# Substitutions in a nanobody against a Legionella phosphatase

Target, a Legionella protein tyrosine/serine phosphatase: MKTNNLGGIKVLFPGNTKSVYRSAYLAGSPMCIQSLSKAGIKTVINLYSGRRGYAEHLYPLESTIFKANGVPDYIRIDHYMVDSSHQSLDKFNRKITEIIKKIAMAKGNVLIHCYAGEHDTGVIFGVLNKCINHQSLKSIEEDTKCHMGFQSAYEKISYHHIMDIIRQFPCKLLE

Starting nanobody, numbered sequentially along the chain: DVQLVESGGGLVQPGGSLRLSCAASESVGLGSITAWYRQGPGEQRELVAVITIFGRSEYADSVKGRFTISRDNAKNMVYLLMSNLRPEDTAVYYCNRNLYDPWGQGTQVTVSS

This is the structural model for those sequences.
């Protein structure tokens, strides 16, 4: 994935319109973090938290870096993995609902990210656009493609998988 | 740790068929994406087929039209039906939910006249 995979939308929560940004993992990009802080971001939601392997080395420092650069609130979402193991769509939909409620309740504008800013982050953006901003599925499909690769068999299956999650998500859960 | 168990390999003549099975326990589950890989002698492991919980599938070009991946969520099984087998399909076949899980022992498929 390119650089920081940055994007942003205005999310029209009832009585609480706020900007929500998306990115890849940014711990190595303090200048980008400073720019996001100037854009009013006060909360970061890390969708990549609780993963095993080398990723455990990456994020013990991230909250400190964000706080030092003007983003005081840091929320970790453990065990949210759109490409990974889960047995029930109902359980997965409740996890998505939890994350979106945290975005709505968070201080200030919000940055959400995973490692590459593609799959885990893409599902949350797709649901926000579908359910809160009432965007068409065609628009969501095009935005999703702008933030991920679409060349290999694995990239294609991943794209279709996250779009299927977005299509099936029952927006009434956000009531 | 999550571990899927491969079975169903064997010796088969060219043009023959085999069905491989990939089993998950009820406590572990299949995952949102499950794939079959294979590794031939002296080769790197390569993707063969992939299927999502929604039933979408993709195939490597080398097996399109000959192999079919399917899943049975109630039984926690993923299958690879291999038809019109060729000697170049000889490999150890592995299934996995993602690249972070440990690889199983695999199941050997040998296509030999």
């Amino acid at each position: 994935m390119k650089t920081n995979n940055l994007g942003g939308i205005k999310v029209l929560f009832p009585g609480n319109t706020k900007s929500v940004y998306r990115s890849a993992y940014l711990a190595g990009s303090p200048m980008c973090i400073q720019s996001l802080s100037k854009a009013g971001i006060k909360t970061v939601i890390n969708l990549y938290s609780g993963r095993r392997g080398y990723a455990e080395h990456l994020y013990p420092l991230e909250s400190t870096i964000f706080k030092a650069n003007g983003v005081p609130d840091y929320i970790r979402i453990d065990h949210y993995m759109v490409d990974s193991s889960h047995q029930s769509l109902d359980k997965f939909n409740r996890k998505i609902t939890e994350i979106i409620k945290k975005i709505a309740m968070a201080k200030g504008n919000v940055l959400i990210h995973c490692y590459a800013g593609e799959h885990d982050t893409g599902v949350i953006f797709g649901v926000l656009n579908k359910c809160i901003n009432h965007q068409s599925l065609k628009s969501i499909e095009e935005d999703t493609k702008c933030h991920m690769g679409f060349q290999s068999a694995y990239e294609k299956i991943s794209y279709h998988h996250i779009m299927d999650i977005i299509r099936q998500f029952p927006c009434k859960l956000l009531e | 740790d999550v571990q899927l168990v491969e079975s169903g390999g064997g010796l088969v003549q060219p043009g023959g068929s085999l069905r491989l099975s990939c089993a998950a326990s009820e406590s572990v589950g299949l995952g949102s994406i499950t794939a079959w890989y294979r590794q031939g002698p002296g080769e790197q492991r390569e993707l063969v087929a992939v299927i999502t919980i929604f039933g979408r599938s993709e195939y490597a070009d080398s097996v399109k039209g000959r192999f079919t991946i399917s899943r049975d969520n109630a039984k926690n099984m993923v299958y690879l039906l291999m038809s019109n087998l060729r000697p170049e399909d000889t490999a150890v076949y592995y299934c996995n939910r993602n690249l972070y899980d440990p690889w199983g022992q695999g199941t050997q498929v040998t296509v030999s006249s």

All structures and binding effects described here are computed predictions, not laboratory measurements.

## Step 1

Q: Binder T52, in CDR2, rests against target I157 and H161. Would ordering T to S at position 52 give me a better binder?

A: Yes, a better binder is predicted, and it becomes the parent, the design that further substitutions build on. S52 keeps only the I157 contact, while binder I33 gains target I157 and binder V50 gains target A153. Losing a methyl group may let these neighbours settle closer.

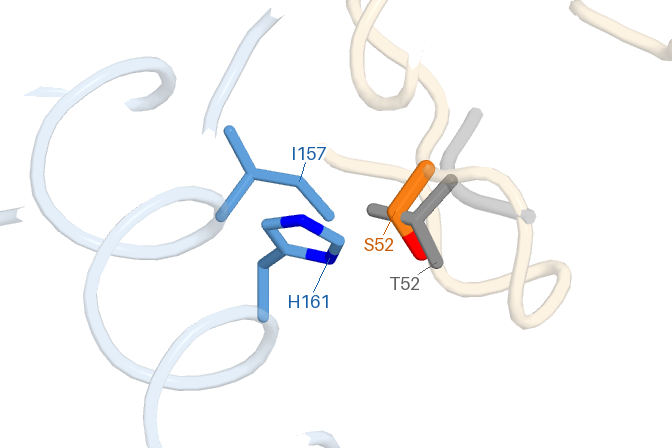
T to S at position 52, with the old side chain gray, the new one orange, and target I157 and H161 blue. Each close-up shows one of several predicted models, with close polar atoms joined by dashes; only those that persist from model to model count as bonds in the text.

## Step 2

Q: Binder G29 and G31 in CDR1 graze the target loop around H86, and Y100 in CDR3 contacts target R51. How would binding shift with G to D at position 29, G to T at position 31 and Y to N at position 100?

A: It is predicted to weaken, so the parent stays. T31 hydrogen-bonds to the backbone of target Q87 and meets S88, while N100 still touches R51. Losing flexible glycines or the aromatic ring may outweigh the gains.

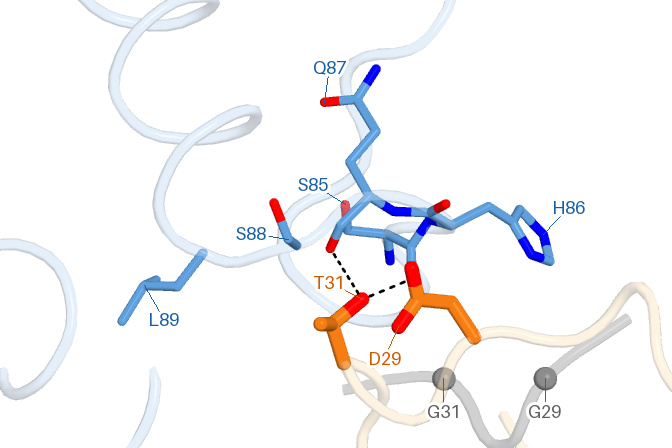
G to T at position 31 and G to D at position 29 near target H86, Q87 and S88, with the parent overlaid on the variant's pose.

## Step 3

Q: Binder S57 in CDR2 only brushes target I157. Claim: with S to T at position 57, variant and parent bind about equally. True or false?

A: False; the variant is predicted to bind worse and is dropped. T57 brushes I157 just as lightly, so the contacts do not explain the loss.

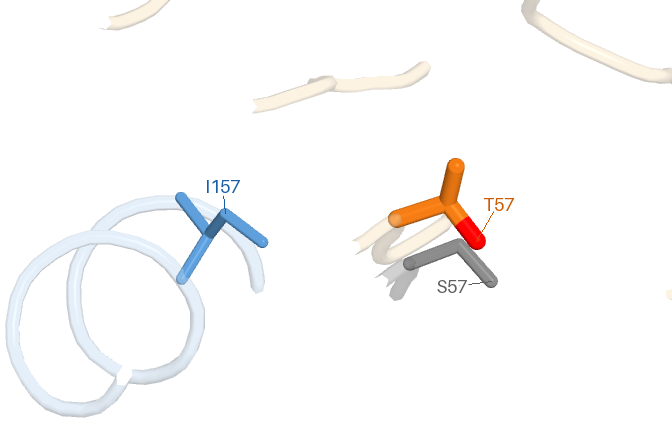
S to T at position 57 beside target I157.

## Step 4

Q: Binder I33 in CDR1 contacts target D83, Y154, I157 and H161. In CDR2, V50 and E58 both lie against target A153 and I157. With I to Y at position 33, V to F at position 50 and E to V at position 58, does the variant retain, exceed or fall short of the parent's binding?

A: It falls far short in the prediction, and the parent stays. No reliable bound arrangement emerges. Two new aromatic rings may overcrowd a closely fitted patch, though no single substitution can be blamed.

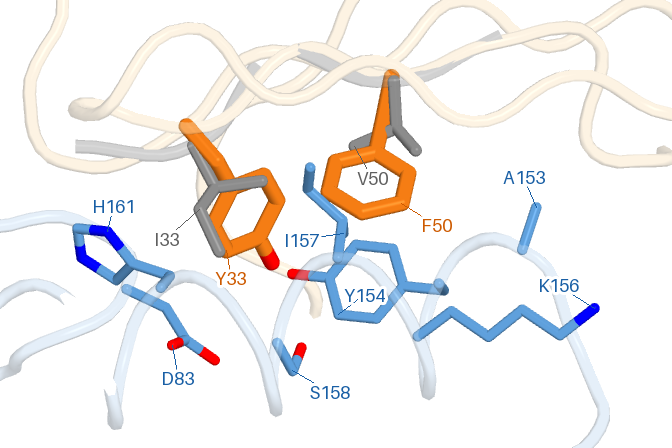
I to Y at position 33 and V to F at position 50, overlaid on the parent's pose near target D83, Y154 and I157.

## Step 5

Q: Binder I53 in CDR2 grazes target H161, and L99 in CDR3 has no lasting contact. Would ordering I to S at position 53 and L to E at position 99 give me a better binder?

A: Yes, predicted binding improves, and this is the new parent. The binder shifts, S53 hydrogen-bonds to H161, and binder I33 reaches target S158. E99 finds no steady partner, so the hydrogen bond is a plausible cause, although neither substitution is tested alone.

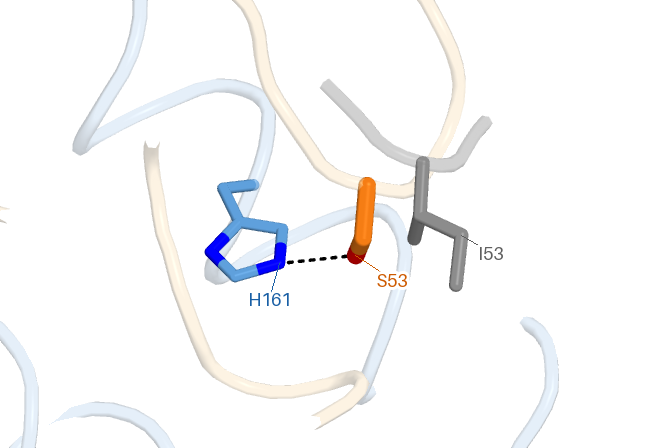
I to S at position 53 beside target H161.

## Step 6

Q: Binder G31 now shares a backbone hydrogen bond with target M81. How would binding shift with G to L at position 31?

A: It is not expected to shift, and the parent stays. L31 nestles against target S85, L89 and F92, but other contacts disappear, including the bond from binder S53 to target H161. The hydrophobic gain and those losses may cancel.

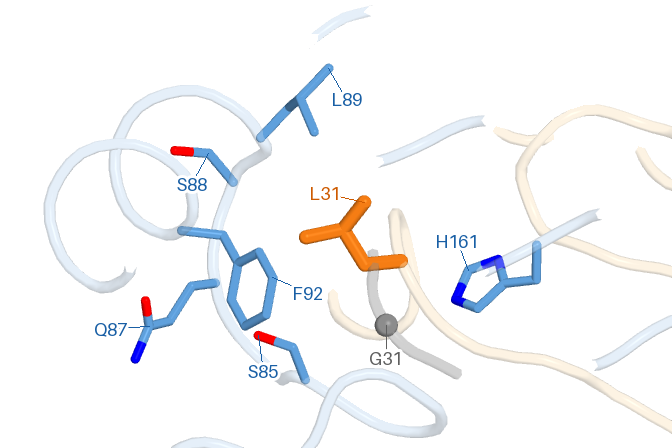
G to L at position 31 near target S85, L89 and F92, with the parent overlaid on the variant's pose.

## Step 7

Q: Binder R56 in CDR2 contacts target H160 and forms a salt bridge with D164, close to the like-charged R167. Binder P102 in CDR3 skims target R51. Claim: R to H at position 56 with P to W at position 102 leaves binding about equal. True or false?

A: True, as modelled, so the parent stays. H56 keeps H160 and hydrogen-bonds to D164, and W102 lies against target G50, R51 and V82. Reduced repulsion and added packing may offset the lost salt bridge.

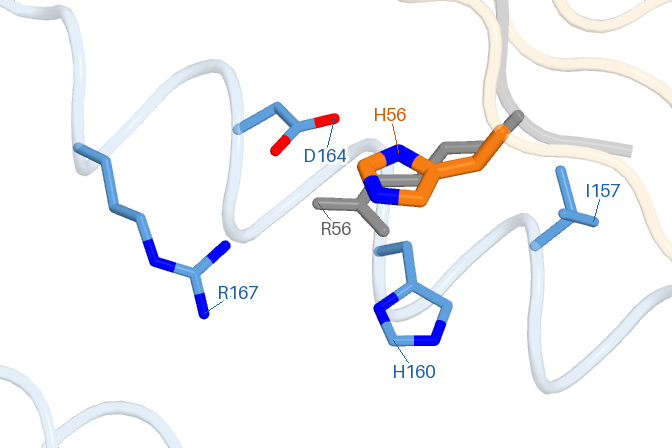
R to H at position 56 beside target H160, D164 and R167.

## Step 8

Q: Binder E26 in CDR1 has no steady contact, S52 touches target H161, and binder Y100 lies on target G50, R51, R52 and V82. Determine how E to Q at position 26, S to V at position 52 and Y to F at position 100 together compare with the parent.

A: Predicted binding falls far short, and the variant is dropped. V52 touches target I157 and H161, but binder S53 loses its hydrogen bond. F100 moves to target Y54 and Y115, giving up tyrosine's hydrogen bond to R52. Removing either hydroxyl could contribute.

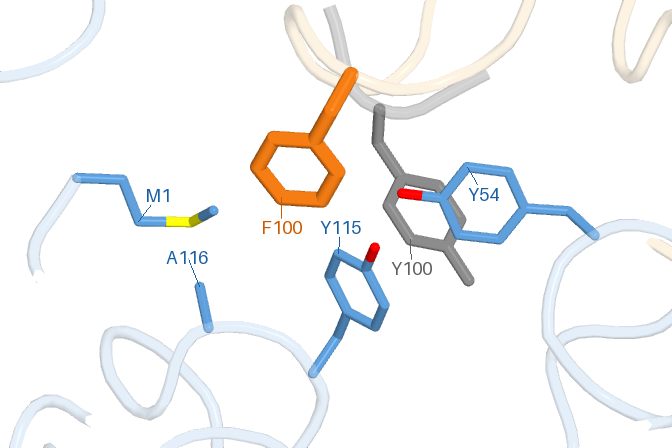
Y to F at position 100 near target Y54 and Y115, with the parent overlaid on the variant's pose.

## Step 9

Q: Binder R56 pairs with target D164, while binder S57 and D101 (CDR3) skim target I157 and R51, respectively. Would ordering R to F at position 56, S to V at position 57 and D to S at position 101 give me a better binder?

A: No, a far worse one is predicted, with no dependable placement on the target. The parent stays. Phenylalanine cannot hydrogen-bond to D164 as arginine and histidine can, and valine branches at its beta carbon like the threonine of step 3. Either may matter.

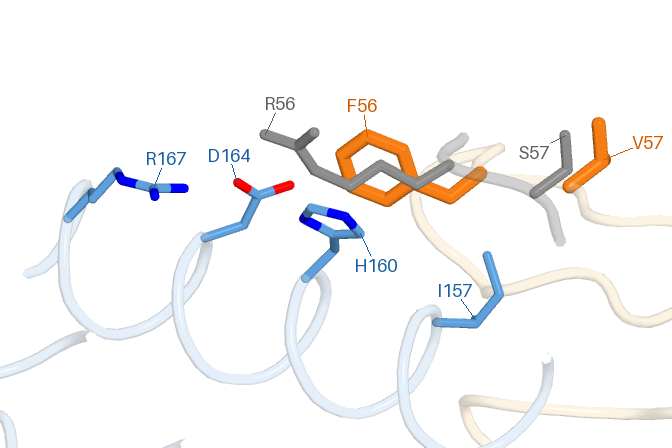
R to F at position 56 and S to V at position 57 near target I157, H160 and D164.

## Step 10

Q: Binder G29 grazes target V82 and D83, binder L30 contacts target S88, L89 and F92, and binder G31 hydrogen-bonds to target M81. How would binding shift with G to L at position 29, L to Q at position 30 and G to L at position 31?

A: It is predicted to strengthen, giving a new parent. The binder repositions, and L31 meets target F92 and I165 while making a backbone hydrogen bond with S85. Q30 makes only light contact, and L29 none that lasts. Since L31 alone is neutral in step 6, any benefit from it seems to depend on its neighbours, perhaps on L30 vacating the hydrophobic patch.

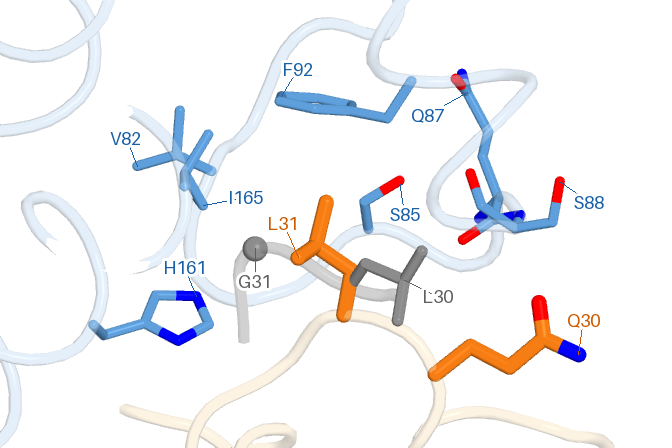
G to L at position 31 and L to Q at position 30 near target S85, F92 and I165, with the parent overlaid on the variant's pose.

## Step 11

Q: Binder E26 now just reaches target H86. Claim: E to T at position 26 leaves binding about equal. True or false?

A: True, by prediction, and the parent stays. T26 has no steady contact, which suggests a peripheral position.

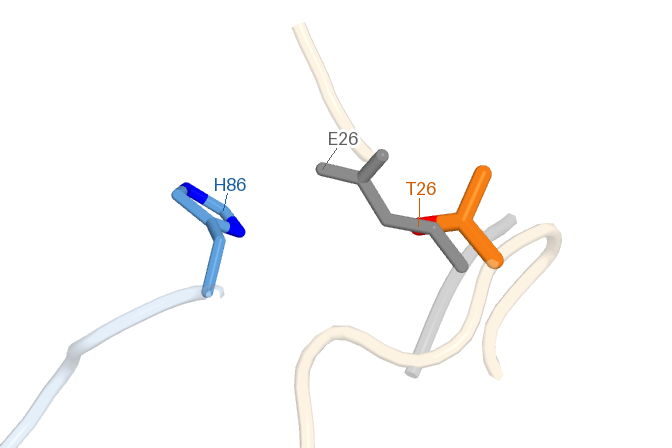
E to T at position 26 near target H86.

## Step 12

Q: Binder V28 in CDR1 leans on target H86. Determine whether V to G at position 28 retains, exceeds or falls short of the parent's binding.

A: It retains the predicted binding but is not carried forward. G28 only skims target S85 and H86, while binder R97 gains target S84, possibly compensating.

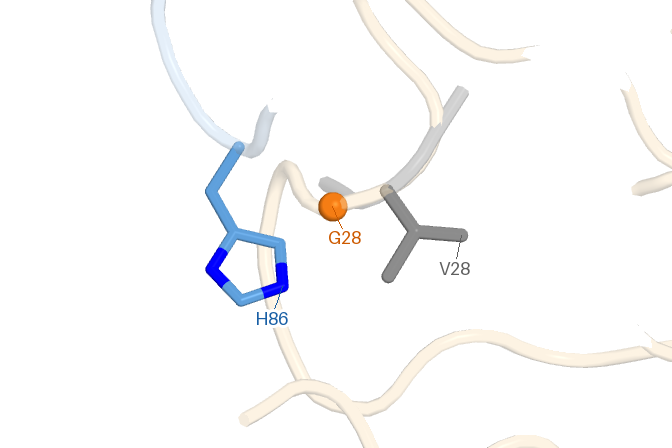
V to G at position 28 near target H86.

## Step 13

Q: Binder V28 still leans on target H86, whereas binder T34 (CDR1) and D101 lack steady contacts. Would ordering V to G at position 28, T to V at position 34 and D to S at position 101 give me a better binder?

A: Yes, computed binding improves, and this becomes the parent. Binder Q30 settles against target S85, H86 and Q87, although binder L31 loses its hold on S85. Because G28 alone is neutral, V34 or S101 probably contributes. Neither steadily touches the target, so the effect may come through loop shape.

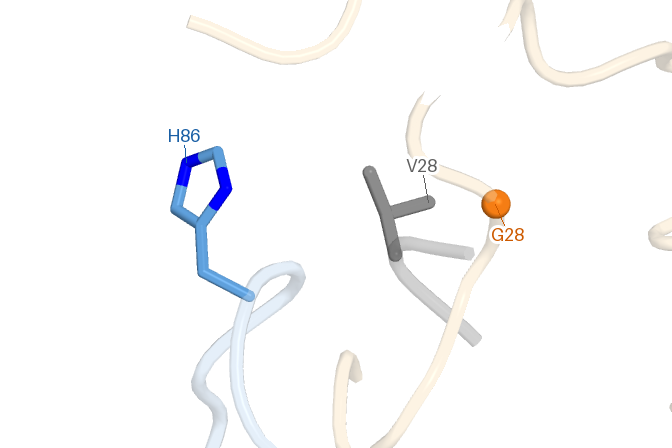
V to G at position 28 beside target H86.

## Step 14

Q: Binder L31 contacts target D83, L89 and F92, with backbone hydrogen bonds to S84 and H161. Binder V50 covers target A153, Y154 and I157, and binder Y100 now has no steady partner. How would binding shift with L to I at position 31, V to F at position 50 and Y to R at position 100?

A: It is predicted to weaken sharply, so the parent stays. R100 gains a salt bridge with target D83 and F50 keeps valine's partners, but I31 loses F92 and binder Q30 loses its loop packing. Branching at 31 or bulk at 50 may spoil the fit.

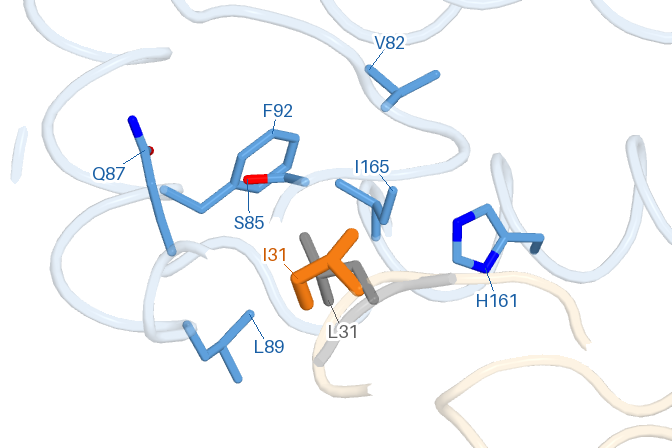
L to I at position 31 near target S85, L89 and F92.

## Step 15

Q: Binder Q30 lies along target S85 to Q87 and hydrogen-bonds to the S88 backbone. Binder F54 in CDR2 contacts target L89, H161, D164 and I165, and binder S57 grazes target I157. Claim: Q to H at position 30, F to H at position 54 and S to I at position 57 together leave binding about equal. True or false?

A: False; predicted binding is far worse, no trustworthy complex emerges, and the parent stays. Polar histidine may suit F54's largely hydrophobic site poorly, but the other substitutions could also be responsible.

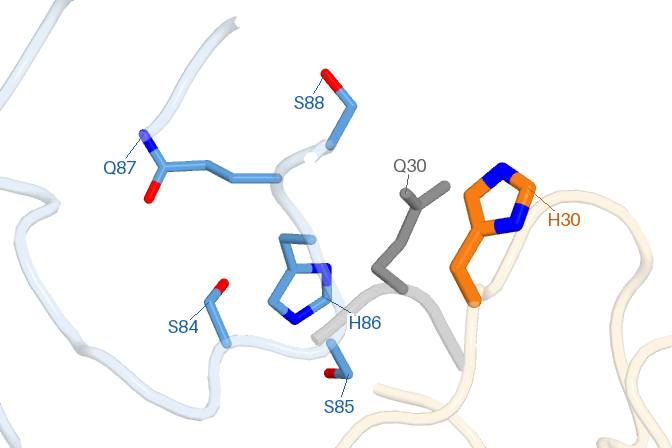
Q to H at position 30, overlaid on the parent's pose beside target S84 to S88.

## What the target wants

The best design is that of step 13, predicted to bind far better than the start: DVQLVESGGGLVQPGGSLRLSCAASESGLQLSIVAWYRQGPGEQRELVAVISSFGRSEYADSVKGRFTISRDNAKNMVYLLMSNLRPEDTAVYYCNRNEYSPWGQGTQVTVSS

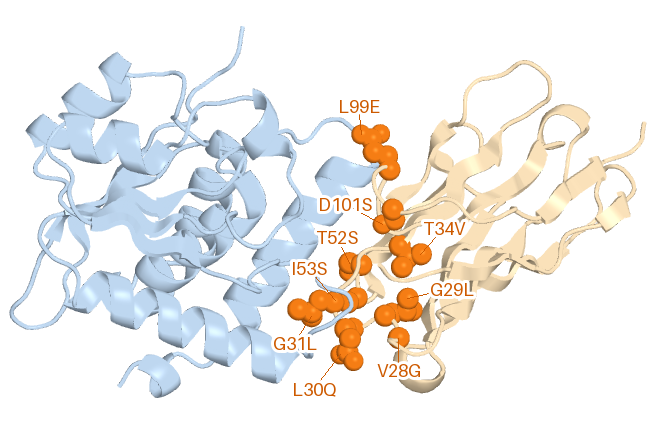
The final complex, with the target pale blue, the binder pale orange and side chains that differ from the start as orange spheres.

The predictions favor an interface carried by CDR1 and CDR2. Binder Q30 and the backbone of L31 and S32 hydrogen-bond to the target loop at S84 and S88. Hydrophobic binder L31 and F54 cover the patch formed by target L89, F92 and I165, while the aliphatic binder I33 and V50 fit around target Y154 and I157.

They also favor a small serine at binder position 52 and, less certainly, a hydrogen-bond donor at 56 facing target D164. Avoid beta-branched residues at 57, where every variant tried loses predicted binding. Aromatic bulk at 33 or 50, beta-branching at 31 and histidine at 54 also look unfavorable, although each is tested only alongside other substitutions.